User: An arginine on a helix of OhrR, the hydroperoxide stress response regulator from Limnobacter, faces the nanobody I want to discuss. Both chains are numbered sequentially, with no antibody scheme.

The target: MKFENPLALENQLCFSLYATSLAITQVYKPMLAALGLTFPQYLVMLILWKEDGVSLISIARQLGQQPGALTPVIKRMAEQGLLTRNRSSADERQLQIYLTETGKAIREQVVHVQSCVFEKCGMSPEELLRLKGELDELRDRLLEDTP

The starting nanobody: QVQLVESGGGPVEAGGSLRLSCAASGRTSSIVYMAWFRQAPGKEREFLSVLFLDVNSPSIADSVKGRFTMSRDPAKITVYLQMNGLKPEDTAVYYCAAQVLLGGPGGDDYDFTIDWGQGTQVTVSS

Computed backbone of the complex, before any changes:
């Protein structure tokens, strides 16, 4: 791979990934705020809308985050009435996370958010799927090494 | 902060109807949604309905679907809970809630809080 200036910011793959992540988050923010969600909370909700009653450790693993980084997000969501934290009788050291009825009701509104964000990307569905596949493969390669 | 005032509660005979209202004041431009809950004696607070103000499309809990409906006054920040076919088990204190945006969504750190009304008693006699 050749670049005219290999140390220039605009030639850095790491910057492209970082800046794109920030840009797409900014697109989501106002629409998620209209549903009472921050972006990290939205990601947690996506997991819970698929499968309720999962552990904090499972949510953190699916998001590629440390459980300690997710703990304050979950605590705040509970304070906002989106979810509850119940201790599992089968594992006293592990809390299970359940949606409230309020949290379930937000799901009905989220389809509109996704459509609007995809329109802002200005790409065909095929282009978006290809890009997602390339990003997923890169992430898997970067995570291939053992800790 | 917003202030929420419920009204329209009171005694009603089984099979009757009531319309609860909740008027919001204060920072009402920051309200994301308004919701109705109830709490019967000795029970946990129960979700009934939510209305997102930007979408104006209410969601109703299955337990009261077909009997209760939620609506909004288009001219002001007031929501209603129309309750039909009331039963003695609907006896509870009914609460209005509002989720309120703290800070602007354009900032990096924004959050939400829930403001509650004081509640209005509904008593359904047989």
């Amino acid at each position: 791979m050749k670049f005219e200036n290999p140390l220039a910011l605009e030639n850095q793959l790491c910057f492209s990934l970082y800046a794109t992540s920030l840009a797409i988050t900014q697109v989501y923010k106002p629409m998620l705020a209209a549903l009472g969600l921050t972006f990290p909370q939205y990601l947690v909700m996506l997991i819970l809308w698929k499968e309720d009653g999962v552990s904090l450790i499972s949510i953190a693993r699916q998001l590629g985050q440390q459980p300690g980084a997710l703990t304050p997000v979950i605590k705040r969501m509970a304070e906002q009435g989106l979810l509850t934290r119940n201790r599992s009788s089968a594992d006293e050291r592990q809390l299970q996370i359940y949606l409230t009825e309020t949290g379930k009701a937000i799901r009905e509104q989220v389809v509109h958010v996704q459509s609007c964000v995809f329109e802002k990307c200005g790409m065909s569905p095929e282009e978006l799927l290809r890009l997602k596949g390339e990003l997923d493969e890169l992430r898997d390669r970067l995570l291939e090494d053992t800790p | 902060q917003v202030q929420l005032v419920e009204s329209g509660g009171g005694p009603v005979e089984a099979g009757g109807s009531l319309r609860l209202s909740c008027a919001a004041s204060g920072r009402t431009s920051s309200i994301v949604y308004m919701a109705w809950f109830r709490q019967a004696p000795g029970k946990e607070r129960e979700f009934l309905s939510v209305l997102f103000l930007d979408v104006n499309s209410p969601s109703i809990a299955d337990s009261v679907k077909g009997r209760f409906t939620m609506s909004r006054d288009p001219a002001k920040i007031t929501v209603y809970l129309q309750m039909n076919g009331l039963k003695p088990e609907d006896t509870a204190v009914y609460y209005c809630a509002a989720q309120v945006l703290l800070g602007g969504p354009g900032g990096d750190d924004y959050d939400f809080t829930i403001d509650w009304g004081q509640g209005t008693q509904v008593t359904v006699s047989s």

Reply: That is the target's Arg76, paired with the binder's Asp111. The site spans several helices and a short loop from target Gly36 to Thr38. All structures and binding effects here are computed, not measured.

User: Take Y33T, P105Y, Y110M and F112T together. Binder Tyr33 rests on target Thr102, and Pro105 grazes Lys29, Pro30 and Ala33. Binder Tyr110 lies against target Lys29, Ala33 and Thr38. Binder Phe112 covers target Ala33, Gly36, Leu37 and Gln80, and its backbone hydrogen-bonds to Arg76. What happens to affinity?

Reply: Predicted affinity falls, and no reliable pose emerges. Losing aromatic surface may matter, but no single replacement can be blamed.

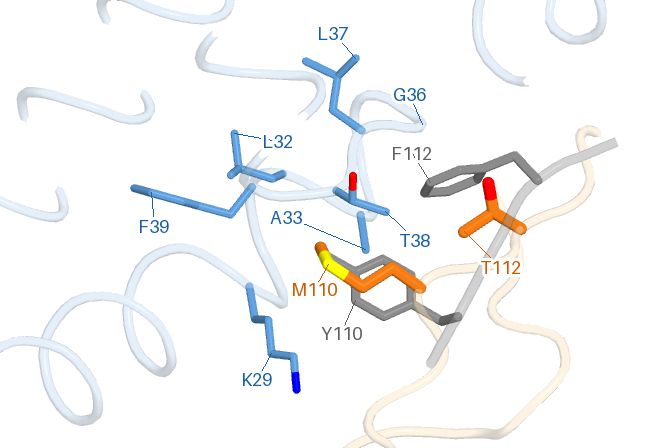
F112T and Y110M near target Lys29, Ala33 and Leu37, with old side chains gray, new ones orange and target residues blue. Here and below, any dashes link polar atoms that lie close in one sampled model; the text counts only contacts that most of the models share.

User: Where does F112E alone, removing the ring over the target's loop, stand against the parent sequence?

Reply: Behind it in predicted binding, with no dependable placement. Glutamate probably pays to bury its charge against target Ala33, Gly36 and Leu37, despite Arg76 nearby.

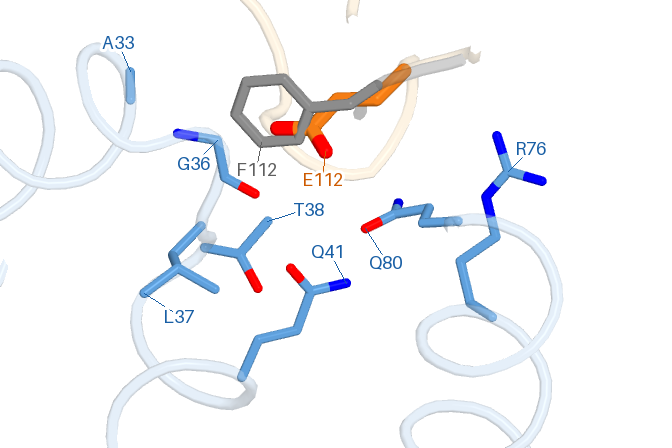
F112E laid onto the parent's pose, near target Gly36, Leu37 and Arg76.

User: Next come V50F, V55N, G107A and Y110T. In CDR2, Val50 brushes target Ala105 and Val55 brushes Gln109. In CDR3, Gly107's backbone hydrogen-bonds to target Lys29, which Tyr110 also touches. Upgrade, downgrade or lateral move?

Reply: A predicted downgrade, with an uncertain pose. The changes around target Lys29 are suspects, but their effects cannot be separated from the others.

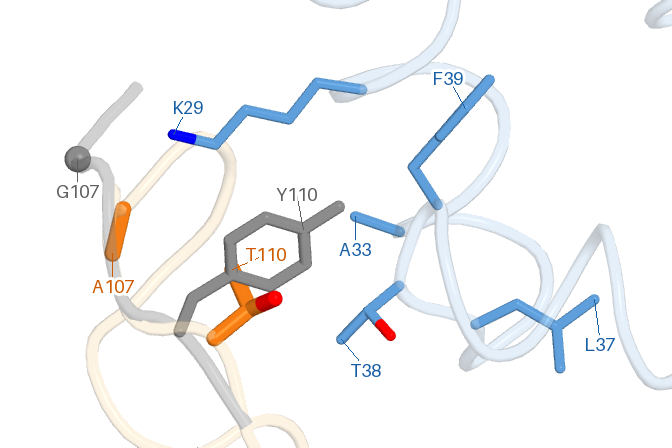
Y110T and G107A beside target Lys29, Ala33 and Thr38.

User: How does Y110S alone, removing the ring beside target Lys29, Ala33 and Thr38, affect recognition?

Reply: Recognition is predicted to suffer, and the mutant finds no convincing fit. Serine keeps a hydroxyl but presumably lacks tyrosine's reach and shape.

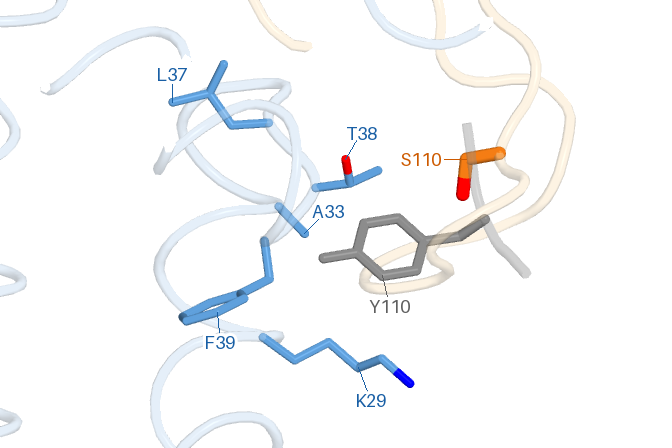
Y110S beside target Lys29, Ala33 and Thr38.

User: What does Y110F, at that same contact, do to affinity?

Reply: It reduces computed affinity, again without a trustworthy pose. So a ring alone seems insufficient. Tyrosine's hydroxyl may matter, though the starting contacts show no hydrogen bond to explain why.

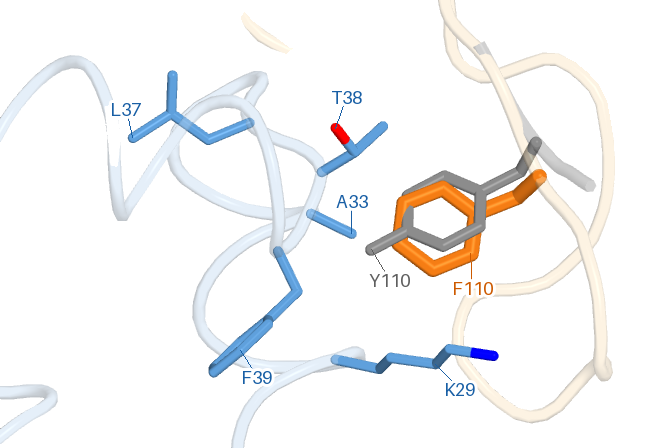
Y110F beside target Lys29, Ala33 and Thr38.

User: Where does F112N stand, with a neutral amide replacing the ring on target Gly36 and Leu37?

Reply: Behind the parent sequence in predicted binding, with its placement unresolved. Charge is therefore unlikely to be glutamate's only problem. Both replacements give up a broad, flat surface.

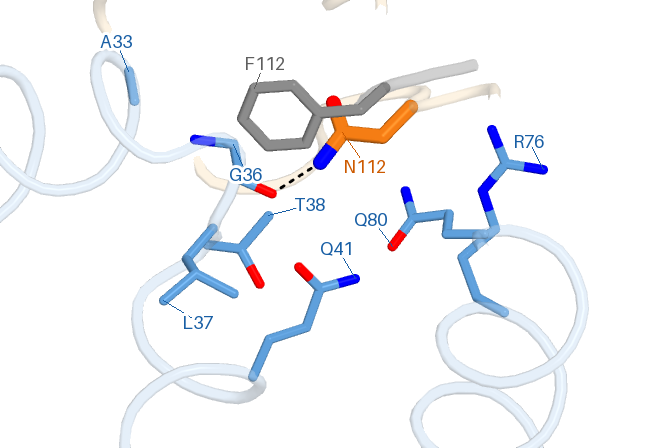
F112N near target Ala33, Gly36 and Leu37.

User: Consider Q99G, G107Y, D111E and F112E, all in CDR3. Gln99 touches target Gly36, Gly107 bonds to Lys29, Asp111 pairs with Arg76 and hydrogen-bonds to Gln80, and Phe112 covers the loop. Which way does this mutant move?

Reply: It is a predicted downgrade with no credible pose. F112E already does that alone, so we learn little about the other replacements.

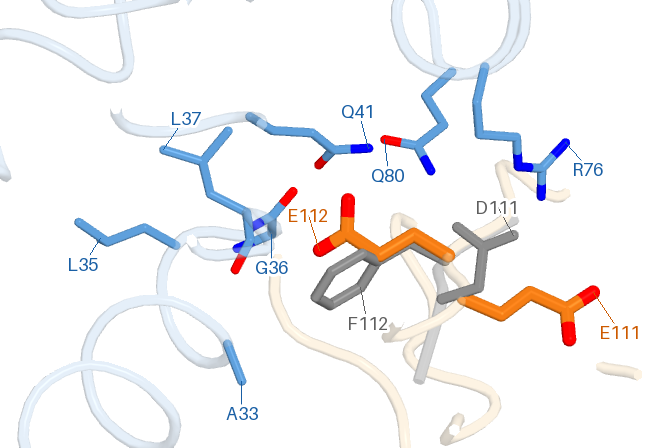
F112E and D111E laid onto the parent's pose, near target Leu37, Arg76 and Gln80.

User: What about recognition with V32I, V50E, S57R and G106A? Binder Val32, in CDR1, sits on target Ala34 and Leu35. Val50 and Ser57 skim target Ala105 and Gln109 respectively, and Gly106 has no lasting contact.

Reply: Modelled recognition is compromised, and the docking is unclear. New charges in CDR2 could be responsible, but nothing isolates them.

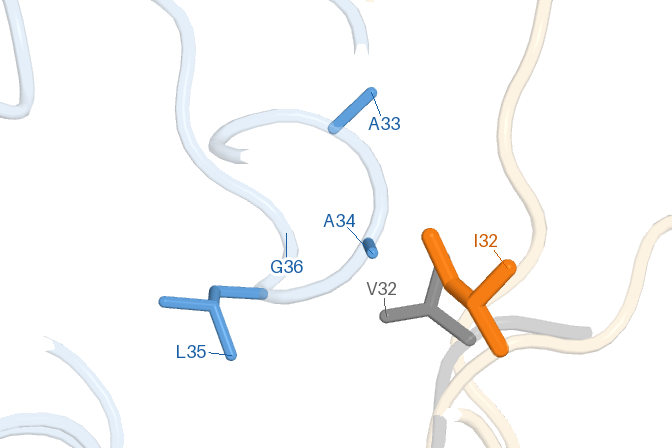
V32I laid onto the parent's pose, beside target Ala34 and Leu35.

User: Binder Ser59, in CDR2, hydrogen-bonds to target Glu108. What does S59K do to affinity?

Reply: It lowers predicted affinity and leaves no firm pose. A salt bridge looks plausible on paper, but lysine may be too long for a spot that serine already reaches.

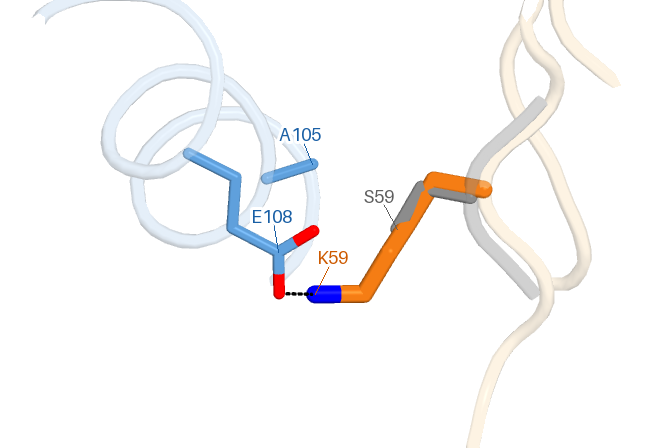
S59K near target Ala105 and Glu108.

User: Binder Val55 only skims target Gln109. Where does V55Y stand?

Reply: Ahead in predicted binding, so it becomes the parent sequence. Tyr55 lies against target Ala34, Leu35 and His112, and binder Ser57 gains a hydrogen bond to Gln109. The larger ring probably bridges helices that valine cannot reach.

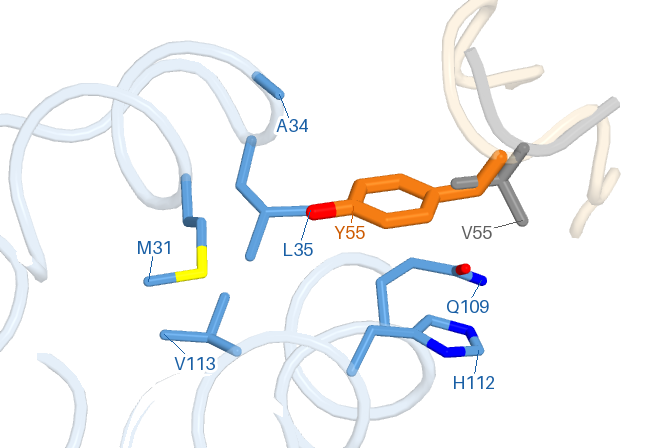
V55Y among target Ala34, Leu35, Gln109 and His112.

User: In this parent sequence, Phe112 covers target Ala33, Gly36 and Leu37. How should I class F112M?

Reply: As a large predicted downgrade, with no reliable pose. Methionine is hydrophobic but flexible, which suggests that this patch needs the ring's flat, rigid shape too.

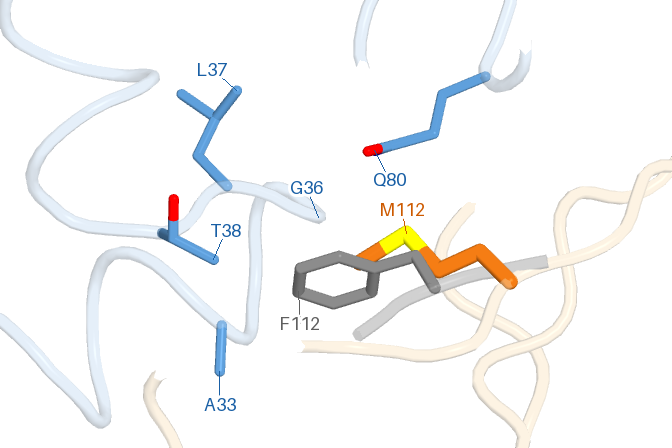
F112M near target Ala33, Gly36 and Leu37.

User: How does recognition fare with S57T, S59T, D111Q and F112T? The binder's serines hydrogen-bond to target Gln109 and Glu108 respectively, Asp111 engages Arg76 and Gln80, and Phe112 sits on the loop.

Reply: It is predicted to suffer badly, and the pose becomes doubtful. Losing both the ring and the charge opposite target Arg76 is a plausible cause, though the individual shares are unknown.

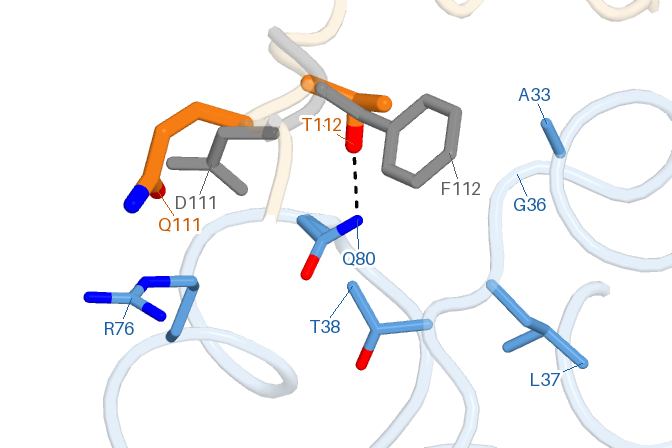
F112T and D111Q near target Leu37, Arg76 and Gln80.

User: Binder Val50 lightly touches target Ala105. What does V50I do to affinity?

Reply: It raises predicted affinity and is carried forward. Ile50 grazes target Thr102 as well as Ala105, while binder Ser57 loses its bond to Gln109. The extra carbon may fill a small gap, but such light contacts hardly explain the gain.

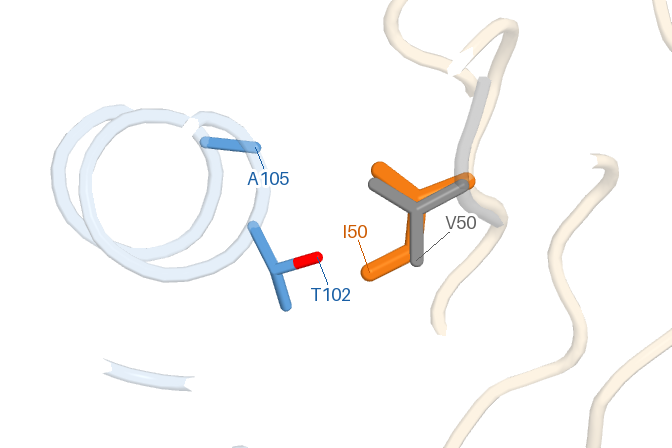
V50I beside target Thr102 and Ala105.

User: Now take V32I, D54K, Y55V and S57G. Binder Val32 rests on target Ala34 and Leu35, Asp54 on Ala34, and Tyr55 on both plus Gln109 and His112. Ser57 brushes target Gln109. Where does this mutant stand?

Reply: Far behind the parent sequence in predicted binding. Ile32 keeps valine's contacts and Gly57 still brushes target Gln109, but Lys54 holds nothing steadily and Val55 only grazes Leu35 and Gln109. Binder Asp111 also loses its bond to target Gln80. Given the V55Y result, removing tyrosine probably explains part of the drop.

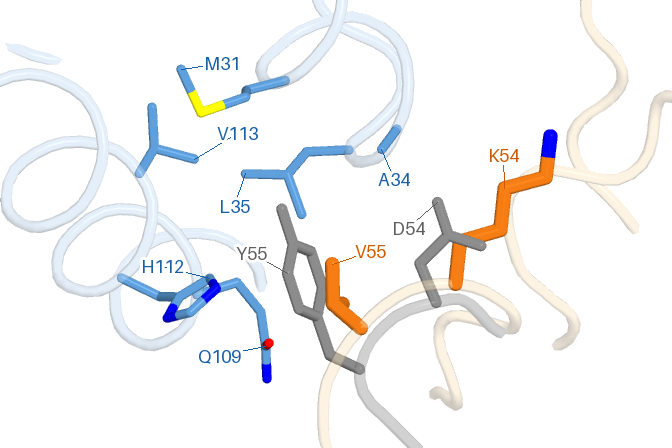
Y55V and D54K near target Ala34, Leu35 and His112.

User: Binder Tyr33, in CDR1, rests on target Thr102. Is Y33R a step up, down or sideways?

Reply: Essentially a lateral move in the predictions, so the parent sequence stays. Arg33 lightly touches target Leu35, Gln80, Leu82, Thr102 and Ile106. Binder Phe47 picks up Thr102, Ser57 bonds to Gln109 and Tyr110 to the Lys29 backbone, while Val32 loses Leu35. Gains and losses may cancel.

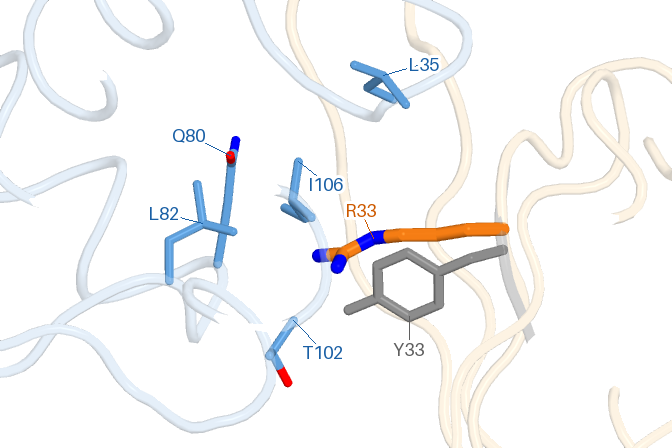
Y33R among target Leu35, Gln80, Leu82, Thr102 and Ile106.

User: Binder Asp54 lies against target Ala34. How does D54F affect recognition?

Reply: Predicted recognition is about the same, and the replacement is not kept. Phe54 also touches just Ala34, so the ring seems to find little extra surface. Binder Ser57 gains its bond to target Gln109, while Tyr33 loses Thr102.

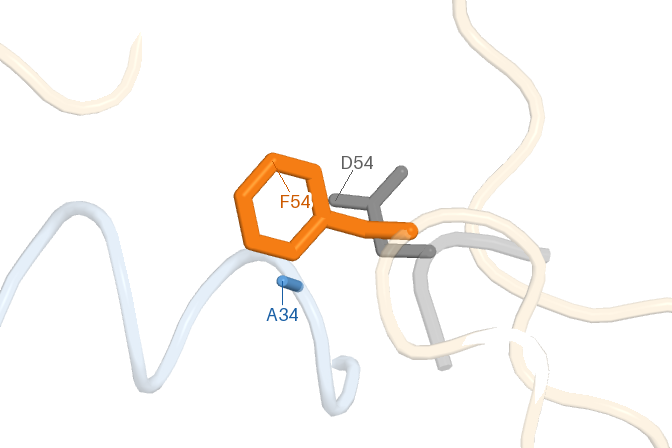
D54F beside target Ala34.

User: What do Y33R, S57T, Q99V and I114N together do to affinity? Binder Tyr33 rests on target Thr102 and Ser57 skims Gln109. In CDR3, Gln99 now only grazes target Leu35, Gly36 and Gln80, and Ile114 grazes Gln80.

Reply: They raise predicted affinity, and all are kept. Arg33 hydrogen-bonds to the backbone of target Leu35, Thr57 to Gln109, and Asn114 to the backbone of Gln80, while Val99 has no steady contact. Binder Phe47 gains target Thr102 and Phe112's backbone bonds to Gln80, though Val32 loses Leu35. The added hydrogen bonds plausibly help. Since Y33R alone is neutral, the gain appears to need at least one of the other replacements.

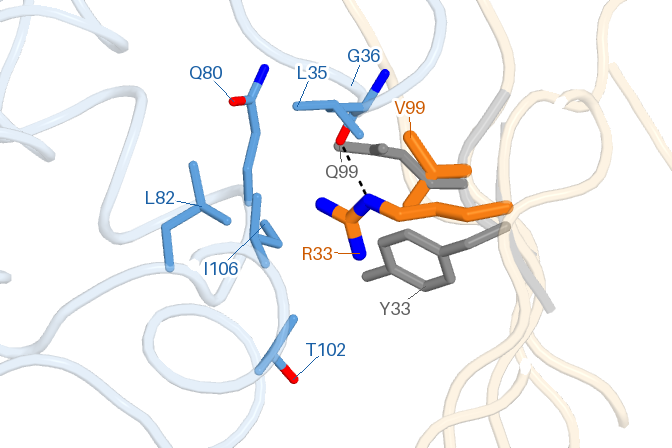
Y33R and Q99V near target Leu35, Gly36 and Gln80.

User: Which design is best overall?

Reply: That mutant, which carries Y33R, V50I, V55Y, S57T, Q99V and I114N. Its predicted binding is far better than the start's, though confidence in the modelled interface is only moderate.

Its sequence: QVQLVESGGGPVEAGGSLRLSCAASGRTSSIVRMAWFRQAPGKEREFLSILFLDYNTPSIADSVKGRFTMSRDPAKITVYLQMNGLKPEDTAVYYCAAVVLLGGPGGDDYDFTNDWGQGTQVTVSS

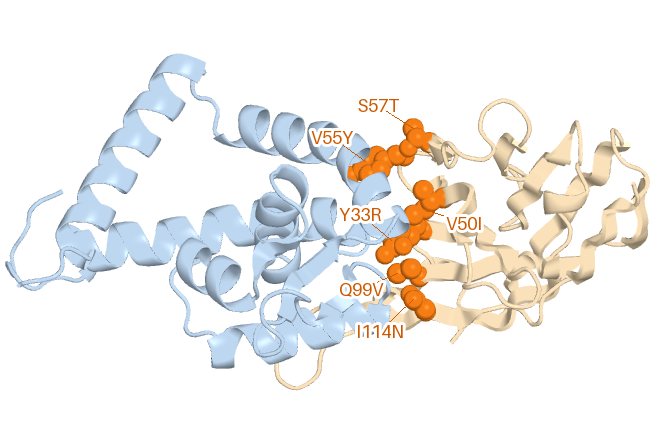
The whole final complex, with the target pale blue, the binder pale orange and side chains that differ from the start as orange spheres.

User: So what does this target want from a binder?

Reply: The predictions favor aromatic side chains on its small and nonpolar residues: binder Phe112 over target Ala33, Gly36 and Leu37, Tyr55 across Ala34, Leu35 and His112, and Tyr110 beside Lys29. Binder Phe52 on target Leu35, Ile106 and Gln109, and framework Phe47 on Glu101 and Thr102, also contribute contacts, though neither is varied. Binder position 50 prefers isoleucine to valine.

Around these, the best model has binder Asp111 paired with target Arg76, and hydrogen bonds from Arg33, Thr57 and Asn114, whose separate values remain uncertain. The predictions argue against polar or flexible substitutes for binder Phe112, serine or even phenylalanine at 110, lysine at 59, and a return to valine at 55.